Student: The target is acylphosphatase from Microbacterium: MRRVRVVVEGVVQGVGFRWSTARQAERRDVVGWVRNAGADRVEAELEGGSDAVDAVVDWMRQGPTGSRVDDIAIEEIAPTGATAFELRPSV

The starting nanobody, numbered sequentially along its chain, is: EVQLVESGGGLVQAGESLRLSCAASGSISSLNSVGWYRQPPGKQREGVAAIISESIIYYAESVKGRFAISKANAKNTVYLQMNSLRPEDTAVYYCKVFHGFTFYWGQGTQVTVSS

Here is the predicted structure of the unmutated complex.
Amino acid sequence: MRRVRVVVEGVVQGVGFRWSTARQAERRDVVGWVRNAGADRVEAELEGGSDAVDAVVDWMRQGPTGSRVDDIAIEEIAPTGATAFELRPSV
Amino acid sequence: EVQLVESGGGLVQAGESLRLSCAASGSISSLNSVGWYRQPPGKQREGVAAIISESIIYYAESVKGRFAISKANAKNTVYLQMNSLRPEDTAVYYCKVFHGFTFYWGQGTQVTVSS
């Protein structure tokens, strides 16, 4: 089990990014959360098998139709044992 | 707080190589996503190379095959190997690391490539 913090920056809000990320995570048995942050960021934490987490990260770099991802970054963090994927309030 | 210090810049002739280093210090125990950016004279800062994870590495099209990014977590240092340098690679080069949902930037190191 592996957990990462993820940020994407760009034109990434108002384009279904959070909902699409949740779908991608659920299809791969990845848990965690996603939220909008500020005007131009989407933040997430992803927990799951290493290959599954990498696949969601790679999808997030591309983003859904209508988005423009200018930057993506991750940070390895300790797994929490989460059981679901949540959409969190914007910050 | 995280501090980044770039080094290894300088003046070289076209076709030569340089290796840039960026040492991270402060409240950071290991490197995760890291990247190099550059700002050519009179132009906007642009991405050059990034390690997102061990399996996800990106390069700008203009540097593919010539530049290689790497990191040494034991030293909290990120590197940029720049081969076959061209005058258009002249820029201030900045490193960038991600930690705690925050991006940290170095002060930059000048690379000048003469023809």

Tutor: All structures and binding outcomes here are computed, not measured.

Student: Should I prioritize Asn32→Tyr when choosing which binders to make?

Tutor: Yes, predicted binding rises, and this mutant becomes the incumbent. In CDR1, asparagine hydrogen-bonds to the backbone of target Glu76. Tyrosine instead lies against that residue and still meets target Glu75, so broader packing may outweigh the lost bond.

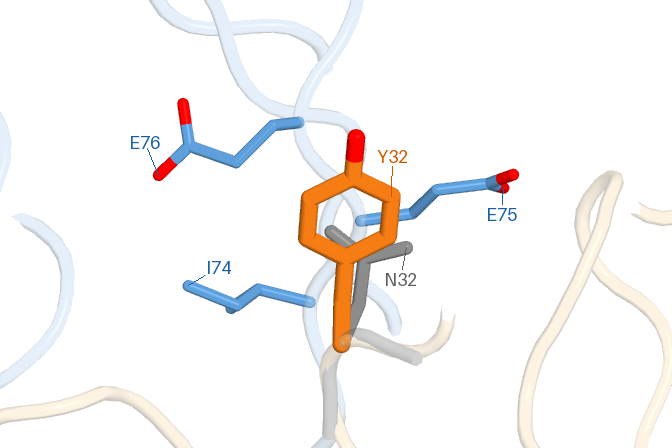
Asn32→Tyr beside target Ile74, Glu75 and Glu76, with the old side chain gray, the new orange and target residues blue. Dashes in these pictures mark polar contacts in a single prediction; the description keeps to bonds found in a majority of the models.

Student: Would ordering Tyr32→Arg, Ile52→Trp and His99→Lys together give me a better binder?

Tutor: No, a far worse one is predicted. The original residues, one in each CDR, collectively contact target Ile72, Glu75 and Glu76. The mutant cannot be placed reliably, so contacts cannot identify the harmful substitution.

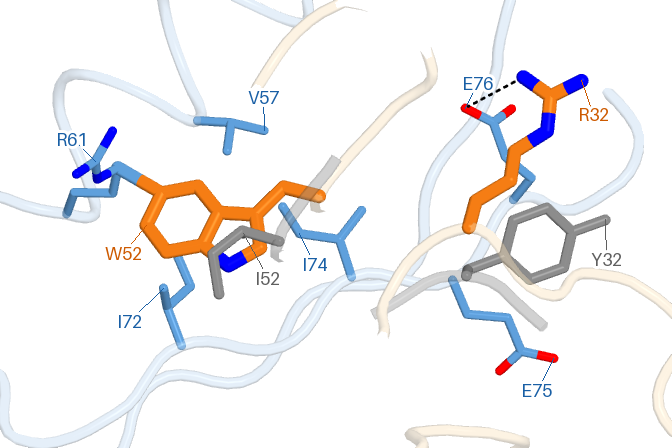
Ile52→Trp and Tyr32→Arg near target Ile72, Ile74, Glu75 and Glu76.

Student: Characterise the combined effect of Tyr32→Gly, Ser33→Thr and Tyr58→Glu.

Tutor: Favourable: modelled binding improves, and all three carry forward in the new incumbent. In CDR2, Glu58 forms a salt bridge with target Arg61, where the previous incumbent's tyrosine makes no lasting contact. Binder Ile56 also settles against that arginine. In CDR1, Thr33 preserves the hydrogen bonds to the backbone of target Ile74, while Gly32 gives up tyrosine's packing. Binder Tyr37 loses its bond to target Asp71. The charge pairing plausibly helps, but no substitution is tested alone.

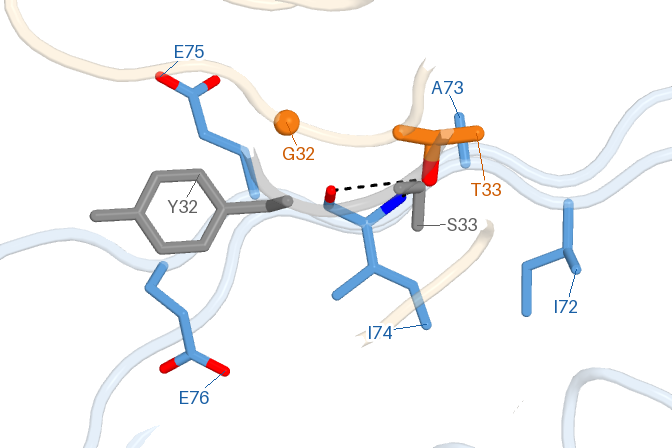
Ser33→Thr and Tyr32→Gly along target Ile72 through Glu76.

Student: Should I prioritize Phe98→Ile?

Tutor: No, predicted binding falls sharply. This CDR3 ring covers target Val7, Ala73, Ile74 and Glu75, whereas isoleucine reaches only Ala73 and Glu75. New contacts elsewhere, including a salt bridge from binder Lys96 to target Glu9, apparently cannot replace coverage of this largely nonpolar patch.

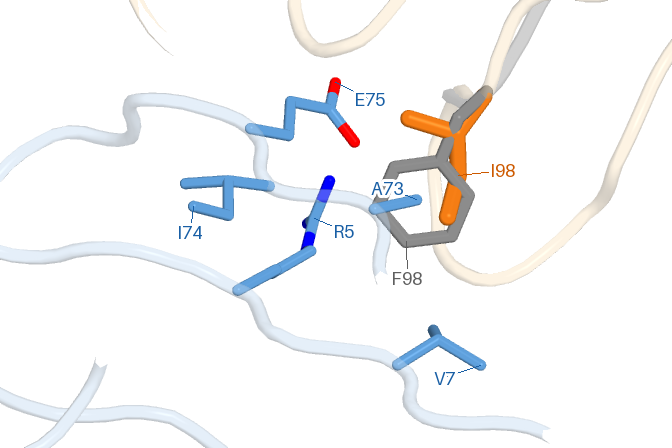
Phe98→Ile near target Val7, Ala73, Ile74 and Glu75.

Student: Would ordering Val34→Ala give me a better binder?

Tutor: No, a roughly equivalent one is expected, so the incumbent stays. Neither side chain at this CDR1 position steadily engages the target. Binder Phe101 loses contact with target Val7, at little apparent cost.

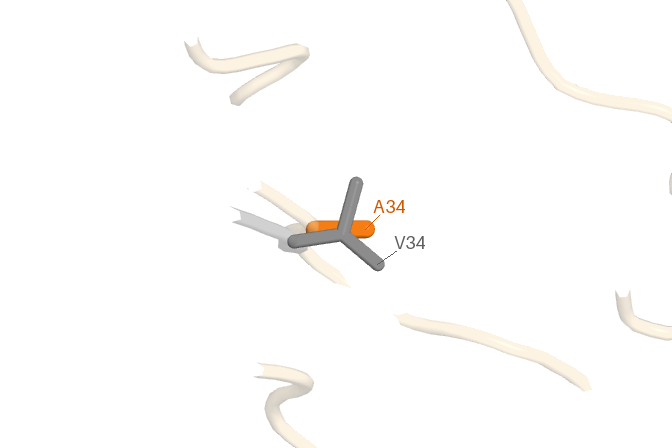
Val34→Ala, with no target residue close enough to draw.

Student: Characterise the effect of Ser30→Thr, Gly32→Asp and Phe101→Tyr together.

Tutor: Strongly unfavourable: computed binding suffers. In CDR1, Thr30 loses a glancing contact with target Glu76, while Asp32 bonds to that glutamate's backbone but brings like charges together. In CDR3, Tyr101 gains hydrogen bonds to target Arg41, Ala44 and Glu45 but no longer rests on Val7. Repulsion or poorer packing could be responsible.

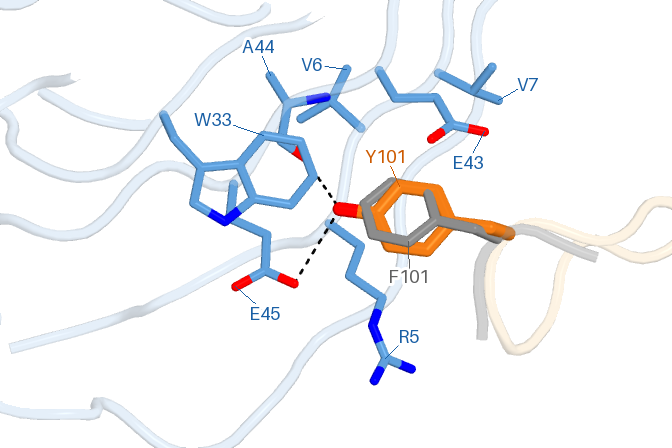
Phe101→Tyr among target Arg5, Val7, Trp33, Glu43, Ala44 and Glu45.

Student: Should I prioritize Thr102→Asp?

Tutor: There is no particular reason to; predicted binding is about unchanged, and the incumbent keeps threonine. Neither residue at this CDR3 position holds a target contact, which may explain why the charge is tolerated.

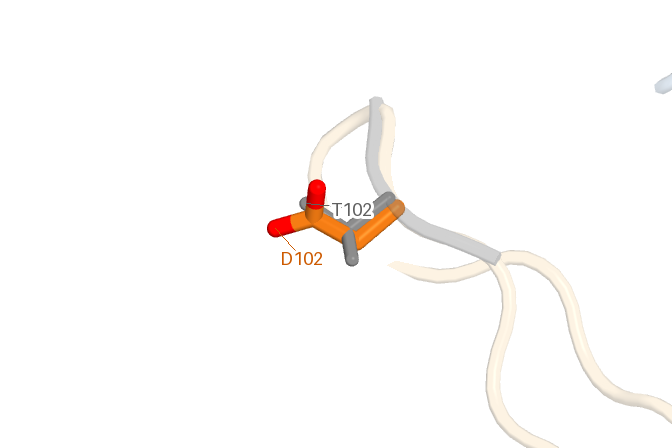
Thr102→Asp, with no target residue within drawing range.

Student: Would ordering His99→Asp improve on what I have?

Tutor: No, expect a much worse binder. This CDR3 histidine lies against target Glu75 and hydrogen-bonds to it. Aspartate would probably repel that carboxylate, though there is no trustworthy mutant pose to show it.

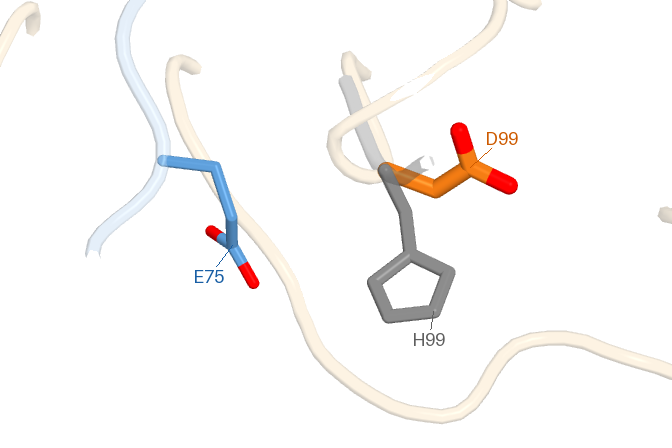
His99→Asp beside target Glu75.

Student: Characterise the effect of Phe101→Leu on binding.

Tutor: Unfavourable: predicted binding suffers greatly. Phenylalanine spans target Arg5, Val7, Trp33, Glu43 and Glu45, of which leucine retains only Arg5 and Glu43. Hydrophobicity alone seems insufficient, and a broad, flat ring probably suits these strands better.

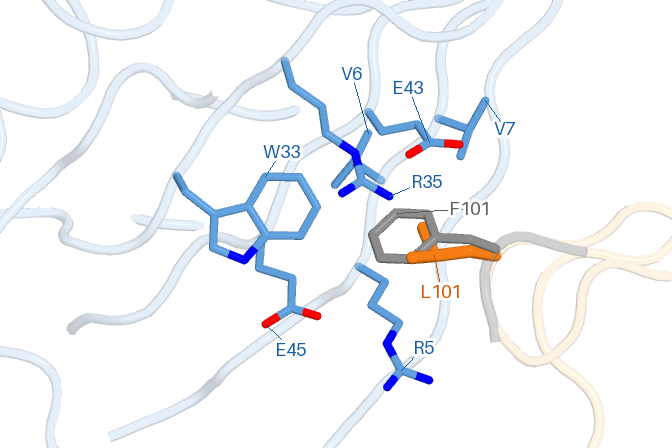
Phe101→Leu among target Arg5, Val7, Trp33, Glu43 and Glu45.

Student: Should I prioritize the mutant with Thr33→Asp, Ile52→Thr and Phe101→Gln?

Tutor: No, modelled binding drops steeply, and no dependable arrangement emerges. The original residues cover target Ile72 through Ile74 and the patch around Trp33. Making all three more polar may weaken that packing, but their effects cannot be separated.

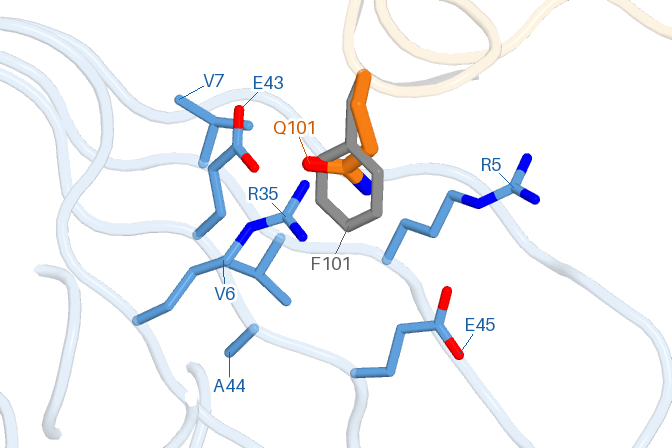
Phe101→Gln, laid onto the incumbent's pose, near target Arg5, Val7, Glu43 and Glu45.

Student: Would ordering Phe101→Lys give me a better binder?

Tutor: No, a far worse one is predicted. Lysine abandons most of the ring's packing and puts positive charge beside target Arg5, a likely source of repulsion. Binder His99 also loses its hydrogen bond to target Glu75, and fresh CDR2 contacts do not appear to compensate.

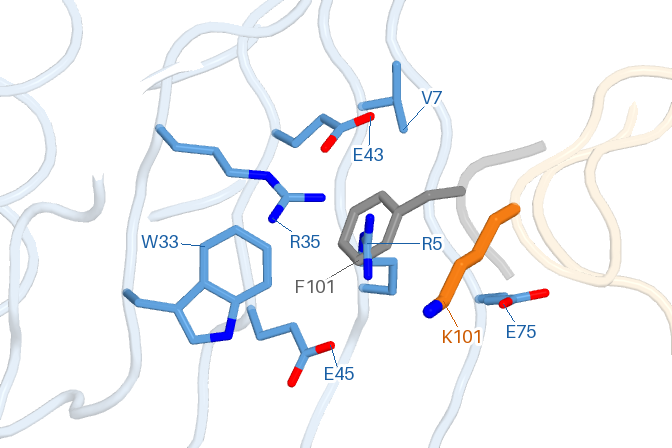
Phe101→Lys near target Arg5, Trp33, Glu43 and Glu75.

Student: Characterise the joint effect of Ser30→Asp, Gly32→Gln and Ser53→Ala.

Tutor: Very unfavourable for computed binding. The incumbent's residues, in CDR1 and CDR2, only graze the target stretch from Ile74 to Glu76, and the mutant's placement is uncertain. The contacts do not explain this loss.

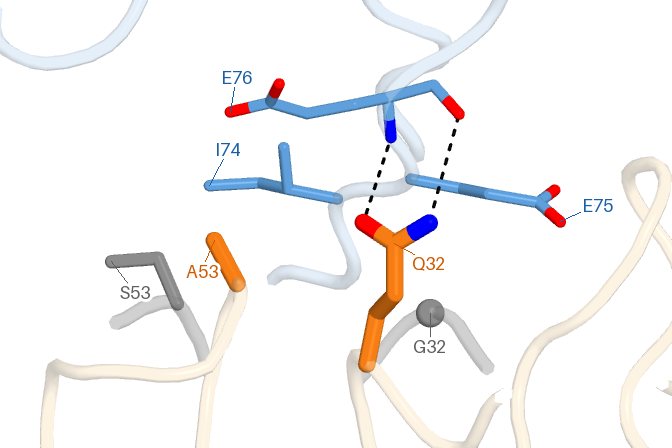
Gly32→Gln and Ser53→Ala near target Ile74, Glu75 and Glu76.

Student: Should I prioritize Phe98→Leu?

Tutor: No, predicted binding falls a long way. Leucine keeps contact with target Val7, Ala73 and Ile74 but misses Glu75. Since isoleucine also fares badly, the ring's size and shape seem to matter.

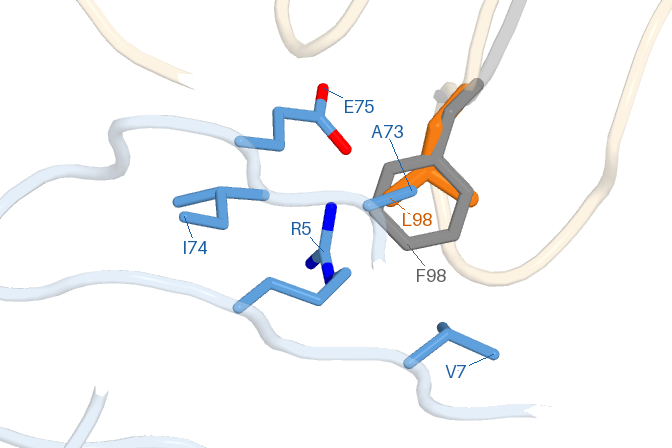
Phe98→Leu beside target Val7, Ala73, Ile74 and Glu75.

Student: Would ordering Ser53→Arg give me a better binder?

Tutor: No, a much worse one is expected. This CDR2 serine just brushes target Ile74. A long, charged side chain may not fit there, but without a reliable pose that remains conjecture.

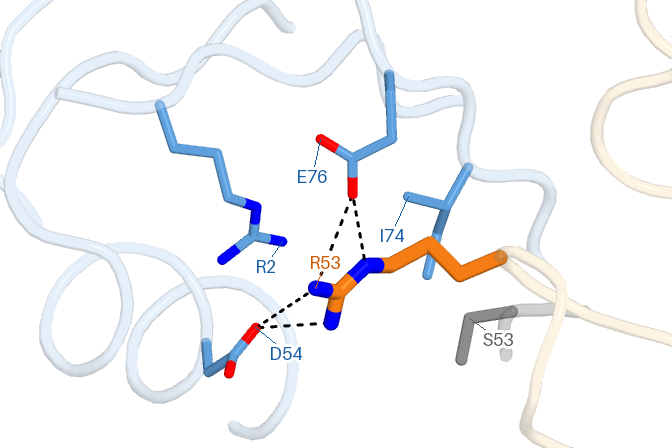
Ser53→Arg near target Arg2, Asp54, Ile74 and Glu76.

Student: Characterise the effect of Thr33→Tyr, Phe98→Asn and Gly100→Gln together.

Tutor: Unfavourable: modelled binding suffers severely. Binder Tyr33 bonds to target Asp71 instead of the Ile74 backbone, and binder Asn98 retains only target Ala73. CDR3 positions 99 and 100 both lose their hydrogen bonds to target Glu75. Removing the ring fits the earlier losses at position 98, though any of the three could contribute.

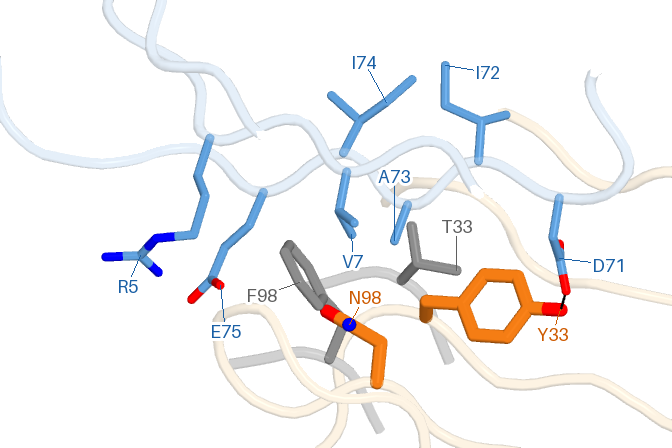
Phe98→Asn and Thr33→Tyr near target Val7, Asp71, Ala73 and Ile74.

Student: Should I prioritize Ile52→Asp?

Tutor: No, predicted binding plunges, leaving no convincing pose. This CDR2 isoleucine nestles against target Ile72 and Ile74, and burying a carboxylate against those nonpolar side chains would probably be costly.

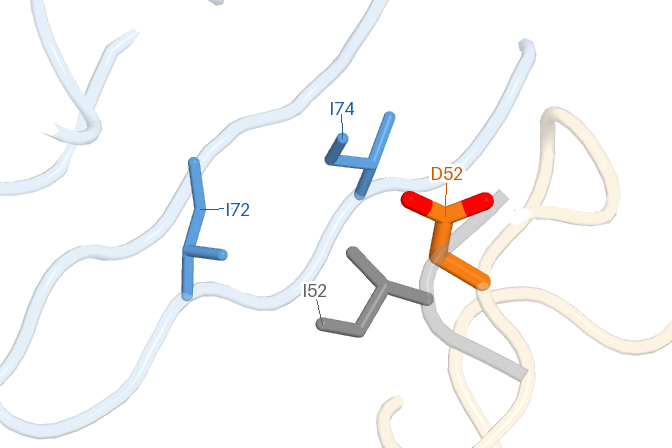
Ile52→Asp, laid onto the incumbent's pose, beside target Ile72 and Ile74.

Student: Would ordering Gly32→Met, Ile56→Gln and Gly100→Tyr give me a better binder?

Tutor: No, the prediction is far worse. Binder Met32 reaches target Ile74, Gln56 stays against target Arg61, and Tyr100 adds contact with target Arg5. However, binder Ile52 comes off target Ile74, and binder Phe101 off target Val7. Added bulk may displace more useful packing, but no single cause is isolated.

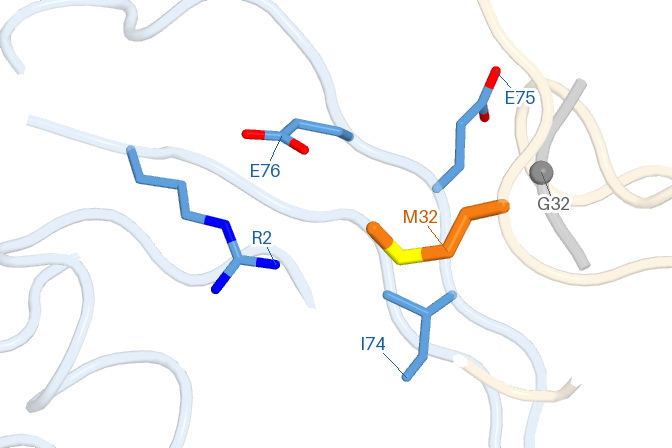
Gly32→Met near target Arg2, Ile74, Glu75 and Glu76.

Student: Which design comes out best?

Tutor: The incumbent carrying Asn32→Gly, Ser33→Thr and Tyr58→Glu relative to the start. It is predicted to bind far better than the starting nanobody, with moderate confidence in its interface: EVQLVESGGGLVQAGESLRLSCAASGSISSLGTVGWYRQPPGKQREGVAAIISESIIEYAESVKGRFAISKANAKNTVYLQMNSLRPEDTAVYYCKVFHGFTFYWGQGTQVTVSS

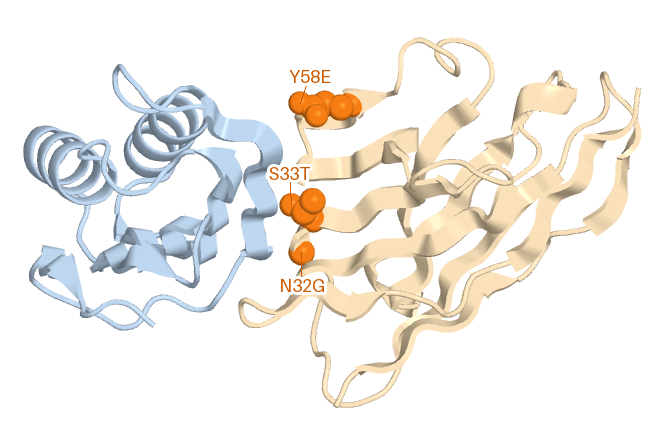
The whole final complex, with the target pale blue, the binder pale orange and side chains that differ from the start as orange spheres.

Student: What does this target want from a binder?

Tutor: The predictions favor nonpolar packing across its strands: binder Phe98 over target Val7 and Ala73 through Glu75, binder Phe101 over the patch around target Arg5 and Trp33, and binder Ile52 against target Ile72 and Ile74. Around these, they favor hydrogen bonds from binder Thr33 to the target Ile74 backbone, and from binder His99 and the Gly100 backbone to target Glu75. Binder Glu58 suits target Arg61, although its benefit appears only alongside Gly32 and Thr33.

On the binder, they argue against aliphatic replacements for either phenylalanine, lysine at 101, aspartate at 52 or 99, and arginine at 53. The substitutions at 34 and 102, which lack steady target contact, make little predicted difference.